# Substitutions in a minibinder against a DUF3052 domain-containing protein

The starting design is a helical minibinder of 90 residues that rests its first and third helices against its target, a DUF3052 domain-containing protein from Actinomycetes.

Target sequence: MSTAGHAGGRSTDLCLTAEMMVQELGWDDDVDEDLRRRIEDILGGALVDDNFGERVDAVLLWWRSGDSDLTDELITARTALSGTGFVWLMTPKPARAEHVDPAEVTEAADLAGLHVTSRIDRRDWLGTRLTPSSPPAPRARSSSARQPARW

Starting binder sequence: SYYLRYFKEFSPYLRLLLLLKIRALRRQLEKAGGGFAEYYERLDRIEESVEYYYDLYQRQGENEELKREREEVIEELEELQREIKEAIAA

Modelled complex:
Amino acid sequence: MSTAGHAGGRSTDLCLTAEMMVQELGWDDDVDEDLRRRIEDILGGALVDDNFGERVDAVLLWWRSGDSDLTDELITARTALSGTGFVWLMTPKPARAEHVDPAEVTEAADLAGLHVTSRIDRRDWLGTRLTPSSPPAPRARSSSARQPARW
Amino acid sequence: SYYLRYFKEFSPYLRLLLLLKIRALRRQLEKAGGGFAEYYERLDRIEESVEYYYDLYQRQGENEELKREREEVIEELEELQREIKEAIAA
Repeated sequence: MSTAGHAGGRSTDLCLTAEMMVQELGWDDDVDEDLRRRIEDILGGALVDDNFGERVDAVLLWWRSGDSDLTDELITARTALSGTGFVWLMTPKPARAEHVDPAEVTEAADLAGLHVTSRIDRRDWLGTRLTPSSPPAPRARSSSARQPARW
Repeated sequence: SYYLRYFKEFSPYLRLLLLLKIRALRRQLEKAGGGFAEYYERLDRIEESVEYYYDLYQRQGENEELKREREEVIEELEELQREIKEAIAA
């Protein structure tokens, strides 16, 4: 057990560093407050809320089964990112009624142009890190030669 | 969504959001199979409008006409999204 770097490994787990701008979406009174405080400590500043109109380095999104459409929420989160930012999607764990199937997370992420790069396990929440991706090439499930050329 | 209603101008953010929504809807239609030619055509027209008004914004900046057109494009895409989701669910 290493005690030399008492808090160092935790900032690595979240892929967050000081002075990053992190936007929080989907807050409610069930969120992991210890995680939020830890994030603000890493950043050296407060999370910005949904009124923030500028690009951010990361989005912390709390989403529960029964909330609005996950694909739409992930598109919104992705469009808030600058450069090569990422999303931390927090979803309730299976012990909770609002729990979210990991396959649902993966499918919605793919539709929003994101892919899973890591996960963290909190007491009541599963965190999934989503990073912008190039869409995978379509398999032969439809012929894209037909029409639409999209520019 | 909240960001669609509060964008103050046709920023690169808004353009990206609209293009990603259009891309997601196209992919959802592909997964659902054939028979949606009219939806693809409407998505294409909306995408052309997005690019046209973004280019116009870059040249002229914001004005009342461009604000109205921006809001109309957003509303049209949201309505089309609703129609597509209903058609796929049927």

Along binder helix 1, Y13 lies against target R55, L17 against T79, and L20 and K21 against I75, with L20 also reaching R78. Binder K21, R27 and K31 form salt bridges with target D72, D110 and E107, respectively. From helix 3, Q81 hydrogen-bonds to target D72, and K85 pairs with target D69 and D72.

All structures and binding effects here are model predictions, so experiments might show something different.

## Round 1: K21N

Q: Binder K21, in helix 1, pairs with target D72 and leans on I75. With asparagine there, is the variant predicted to hold onto the target as well as before?

A: No, it is predicted to hold on far less well, and it cannot be placed reliably. Asparagine is short and neutral, so it probably gives up both the salt bridge and the nonpolar contact. K21 stays.

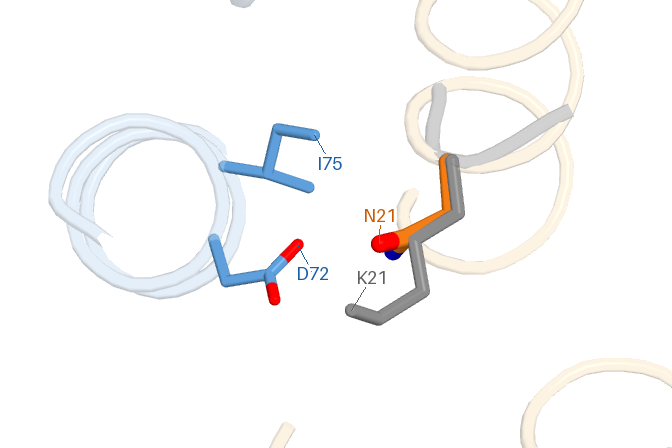
K21N near target D72 and I75, with the old side chain gray, the new one orange and target residues blue. Here and below, any dashes link polar atoms that lie close in one sampled model; only those that persist from model to model count as bonds in the text.

## Round 2: Y6R

Q: Binder Y6, in the N-terminal loop, has no lasting target contact. Should I expect Y6R to leave binding intact, or change it?

A: Change it, for the better, in the prediction. R6 hydrogen-bonds to the backbone of target D50 and F52, so its reach and its donor groups plausibly tether the loop. Y6R is carried forward.

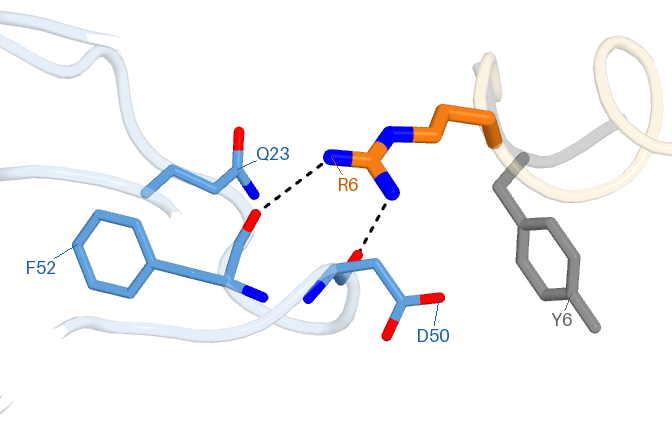
Y6R with target Q23, D50 and F52.

## Round 3: L20R

Q: In the best design so far, L20 of helix 1 nestles against target I75, R78 and P136. Could you let me know whether L20R is likely to hurt the interaction?

A: Yes, it is predicted to hurt it badly. No dependable arrangement of the complex emerges. A long, charged side chain probably suits this largely nonpolar contact poorly, especially beside target R78. L20 stays.

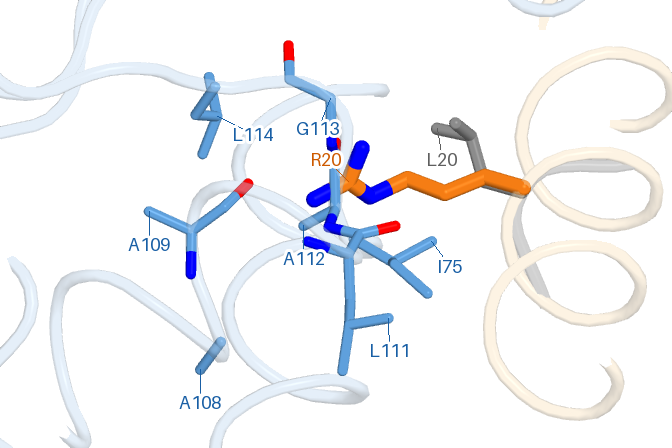
L20R with target residues including I75, L111, A112 and L114.

## Round 4: K85Q

Q: Binder K85, in helix 3, now forms a salt bridge with target D69. Does the modelled K85Q variant still hold on as well as before?

A: No, its predicted hold is much weaker, and its position on the target is uncertain. Glutamine can hydrogen-bond but has no charge, which suggests that the acidic patch at target D69 and D72 needs a positive partner. K85 stays.

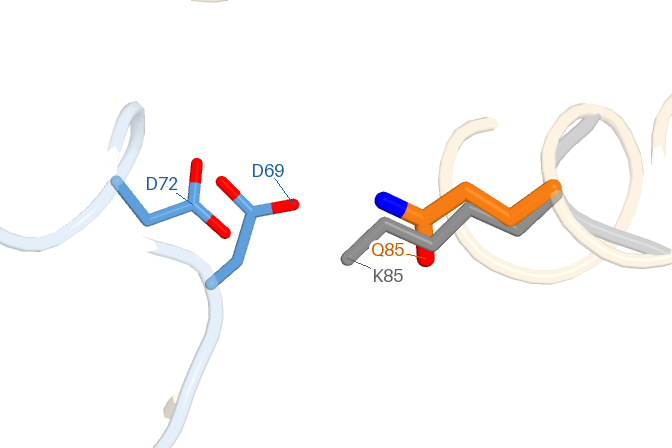
K85Q with target D69 and D72.

## Round 5: Y13E

Q: Binder Y13, in helix 1, rests against target R55. Should I expect Y13E to leave binding intact, or change it?

A: Expect a change for the better. E13 only grazes R55, and the binder shifts. Binder Y3 meets target T79, R27 pairs with E107 and S49 meets W151, while binder L16, L20 and A24 lose target T79, R78 and L111, respectively. Attraction to R55 may help, but the benefit could equally come from repositioning once the bulky ring is gone. Y13E is carried forward.

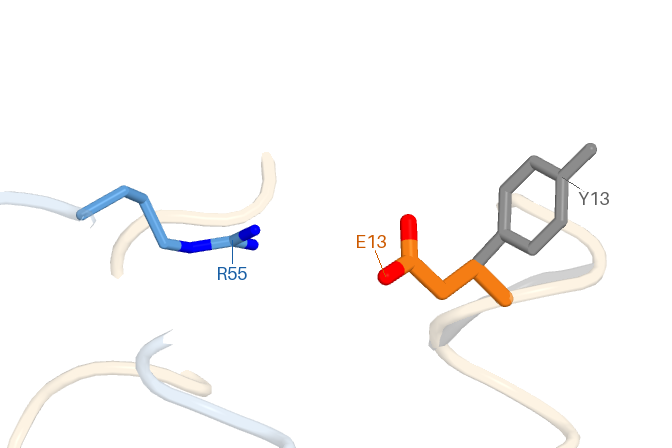
Y13E with target R55.

## Round 6: D44S and E76F

Q: Binder D44, in helix 2, pairs with target R141, while E76, in helix 3, touches and hydrogen-bonds to target W151. Are D44S and E76F together likely to hurt the interaction?

A: No, the predicted interaction stays about the same. S44 has no lasting contact, and F76 lies against W151 without the hydrogen bond. Either the lost polar contacts matter little or the new ring offsets them. Neither substitution is kept.

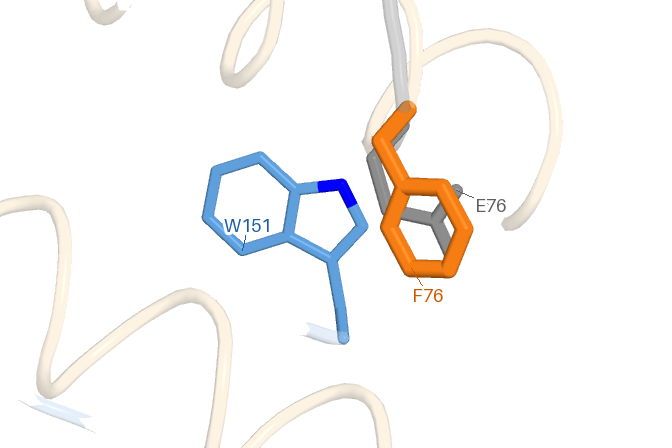
E76F with target W151.

## Round 7: R45D

Q: Binder R45, in helix 2, lies against target W151. Is the R45D variant expected to hold on as well as before?

A: No, it is expected to hold on less well. D45 makes no persistent target contact. Arginine can lie along a tryptophan ring, and the short, negative aspartate is probably a poor replacement. R45 stays.

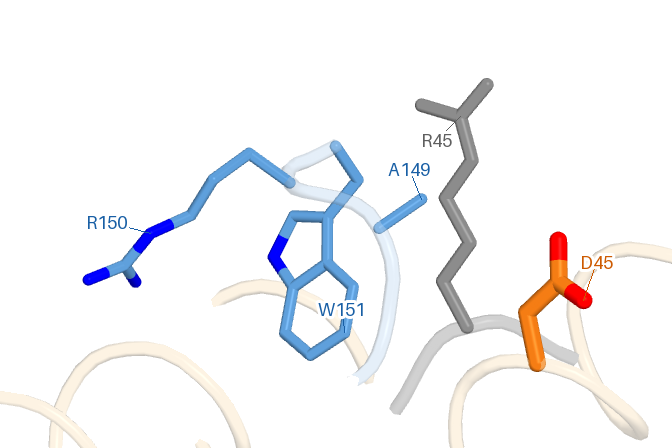
R45D with target A149, R150 and W151.

## Round 8: E13K and R26W

Q: In binder helix 1, E13 grazes target R55, and R26 sits near the like charge of target R141. Should I expect E13K with R26W to leave binding intact, or change it?

A: Leave it roughly intact, by the prediction. K13 meets target T79, W26 meets target R139, and the binder shifts, undoing several contact changes from round 5. A negative charge at position 13 therefore seems dispensable, although W26 could be masking a loss. Neither substitution is kept.

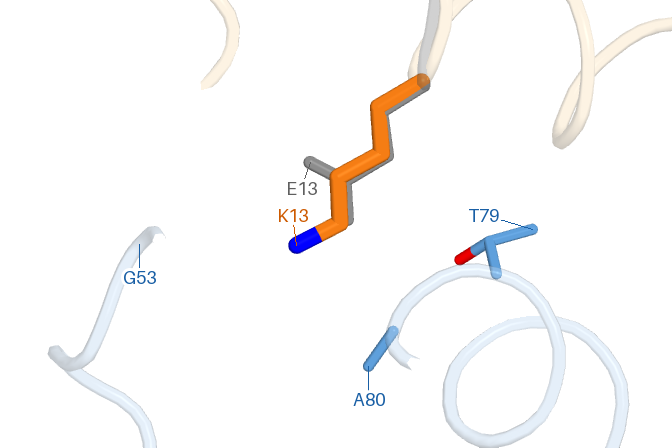
E13K with target G53, T79 and A80.

## Round 9: Y3Q and R27A

Q: Binder loop residue Y3 hydrogen-bonds to target Q23 and the F52 backbone and touches T79 and A80. Binder R27, in helix 1, pairs with target E107 and leans on L111. Are Y3Q and R27A likely to hurt the interaction?

A: No, they are predicted to help a great deal. Q3 has no lasting contact and A27 only brushes L111, but binder S1 now hydrogen-bonds to target D50, and binder Y2 settles against target E54. Smaller side chains may let the N-terminus seat better, though neither substitution can be credited alone. Both are carried forward.

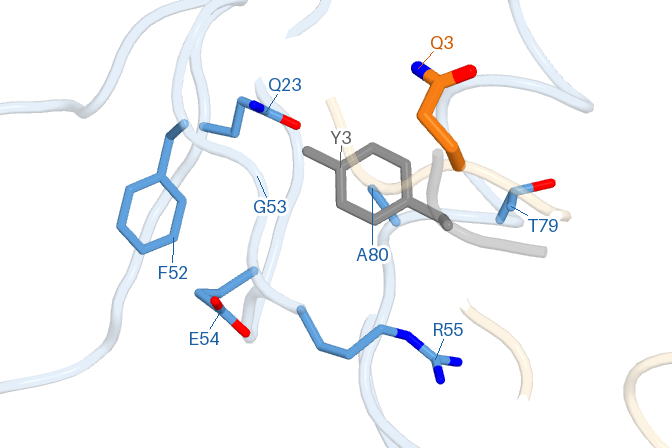
Y3Q with target residues including Q23, F52, E54, T79 and A80.

## Round 10: E51Y

Q: Binder E51, in helix 2, just brushes target R141. Does the modelled E51Y variant hold on as well as the best design so far?

A: Yes, about as well in the prediction. Y51 hydrogen-bonds to target R139 and lies against R141, and binder E48 pairs with target R146. These added contacts bring no clear gain, perhaps because this target loop is mobile. E51 stays.

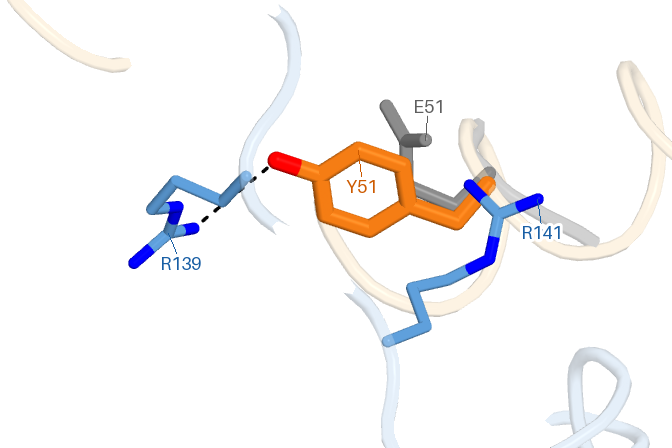
E51Y with target R139 and R141.

## Round 11: L4R

Q: Binder L4, in the N-terminal loop, rests on target T79. Should I expect L4R to leave binding intact, or change it?

A: Expect a change for the worse. R4 finds no stable partner, and the binder shifts. Its Q3 and R6 gain hydrogen bonds around target T76 and T79, but S1 and Y2 lose target D50 and E54. Leucine probably helps hold the loop in register. L4 stays.

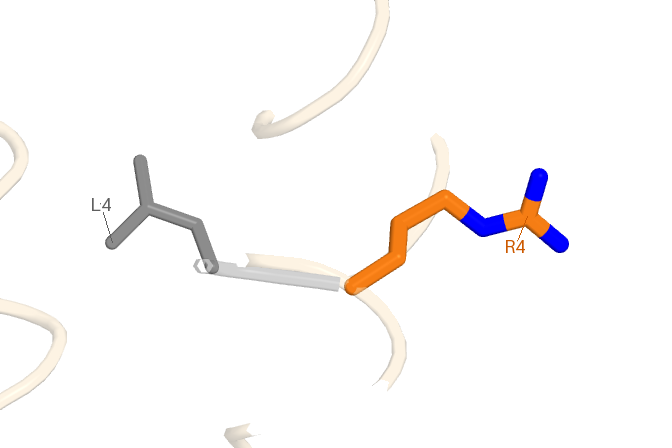
L4R, with no target residue near enough to be drawn.

## Round 12: E51D

Q: Binder E51, in helix 2, has only a glancing contact with target R141. Could you tell me whether E51D is likely to hurt the interaction?

A: No, the computed interaction is much the same. The shorter acid just reaches target R139. Since tyrosine is also tolerated, this position appears peripheral. E51 stays.

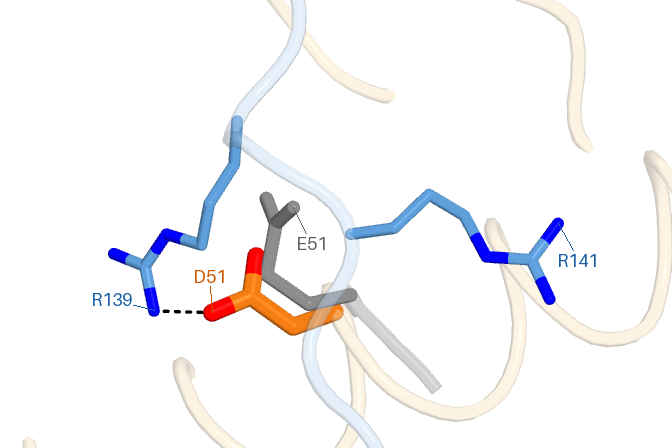
E51D with target R139 and R141.

## Round 13: E47Q

Q: Binder E47, in helix 2, skims target R139. Is the E47Q variant predicted to hold on as well as before?

A: Yes, its predicted hold is about equal. Q47 has no regular target contact, and the original charge probably contributes little from so marginal a position. E47 stays.

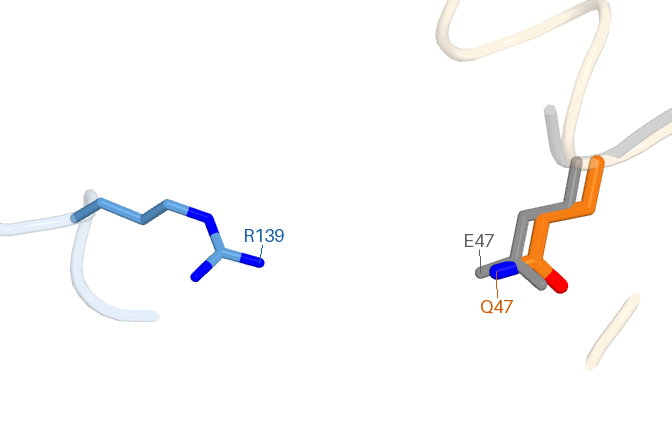
E47Q with target R139.

## Round 14: R6K

Q: Binder loop residue R6 now hydrogen-bonds to the backbone of target G53 and pairs with E54. Should I expect R6K to leave binding intact, or change it?

A: Expect it to stay essentially intact. K6 makes both of the same contacts, suggesting that either long, positive side chain serves. R6 stays.

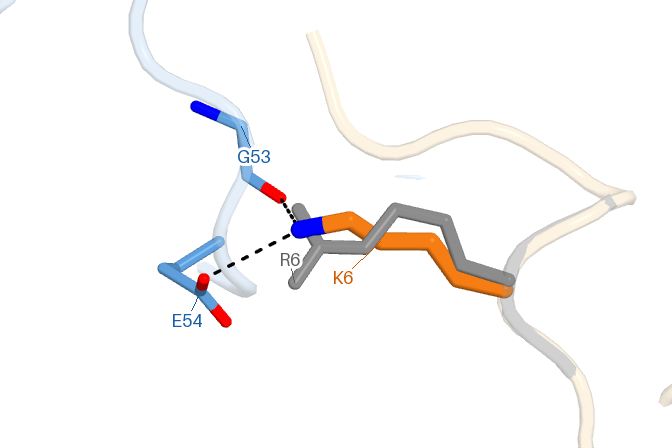
R6K with target G53 and E54.

## Round 15: Q81I

Q: Binder Q81, in helix 3, now touches target D72 only lightly. Could you let me know whether Q81I is likely to hurt the interaction?

A: Yes, the predicted harm is large. I81 has no lasting contact, and the binder shifts. Its E13, L20 and K31 gain target R55, P136 and E107, respectively, while S1 and Y2 lose target D50 and E54. A branched, nonpolar residue may sit badly by the acidic patch, but the faint original contact does not explain so large an effect. Q81 stays.

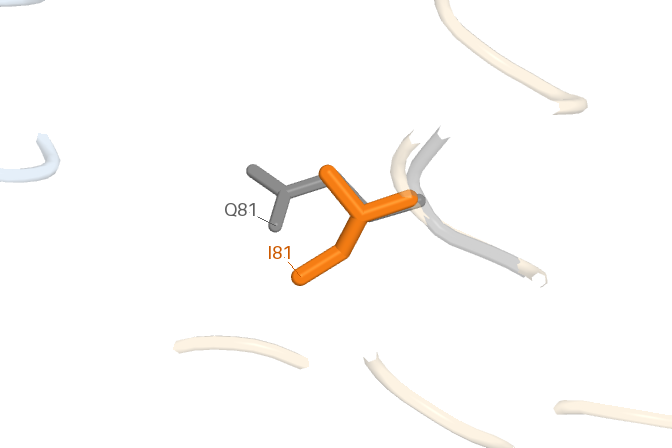
Q81I, with no target residue within drawing range.

## Round 16: Y2R

Q: Binder loop residue Y2 lies against target E54, R55, T79 and A80. Does the modelled Y2R variant still hold on as well as before?

A: No, it is predicted to hold on far less well. R2 hydrogen-bonds to the backbone of target N51, but binder S1 loses target D50. Binder R6 trades the backbone of target G53 for that of T79 and comes close to the positive R55. The aromatic ring probably organizes the whole loop. Y2 stays.

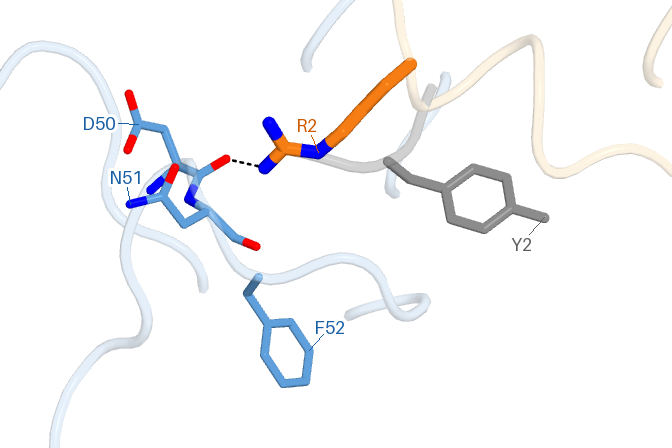
Y2R with target D50, N51 and F52.

## The design with Y3Q, Y6R, Y13E and R27A

The best design overall carries these four substitutions. It is predicted to bind far better than the start, and its interface is modelled with confidence.

Final binder sequence: SYQLRRFKEFSPELRLLLLLKIRALRAQLEKAGGGFAEYYERLDRIEESVEYYYDLYQRQGENEELKREREEVIEELEELQREIKEAIAA

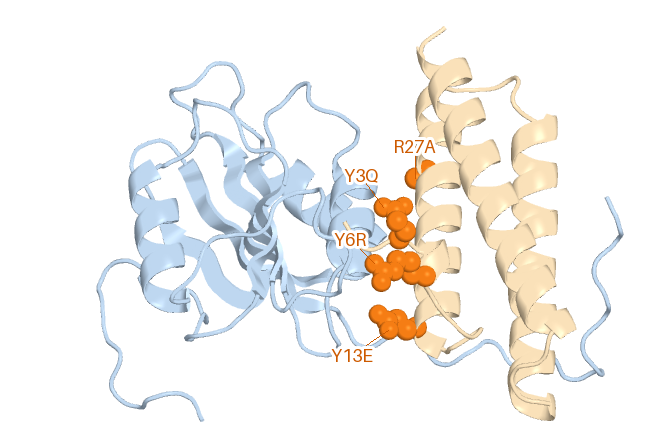
The whole final complex, with the target pale blue, the binder pale orange and side chains that differ from the start as orange spheres.

## What this target wants from a binder

The predictions favor an N-terminal loop seated between target D50 to R55 and T79. The binder's S1 backbone bonds to target D50, supported by tyrosine at position 2, leucine at 4, and arginine or lysine at 6. Glutamine at 3 and alanine at 27 are favored as a pair. Glutamate is preferred to tyrosine at 13, where it ends up paired with target R55, although its charge may not be essential.

On the binder's helices, the predictions favor nonpolar L20 against target I75, R78 and A112, along with positive K21 and K85 and polar Q81 near the target's acidic D69 and D72. Arginine at binder position 45, near target W151, fares better than aspartate, whereas positions 47 and 51 tolerate the changes tried without gaining from them.

The changes to avoid, by these predictions, are arginine at binder positions 2, 4 or 20, loss of the positive charge at 21 or 85, aspartate at 45 and isoleucine at 81.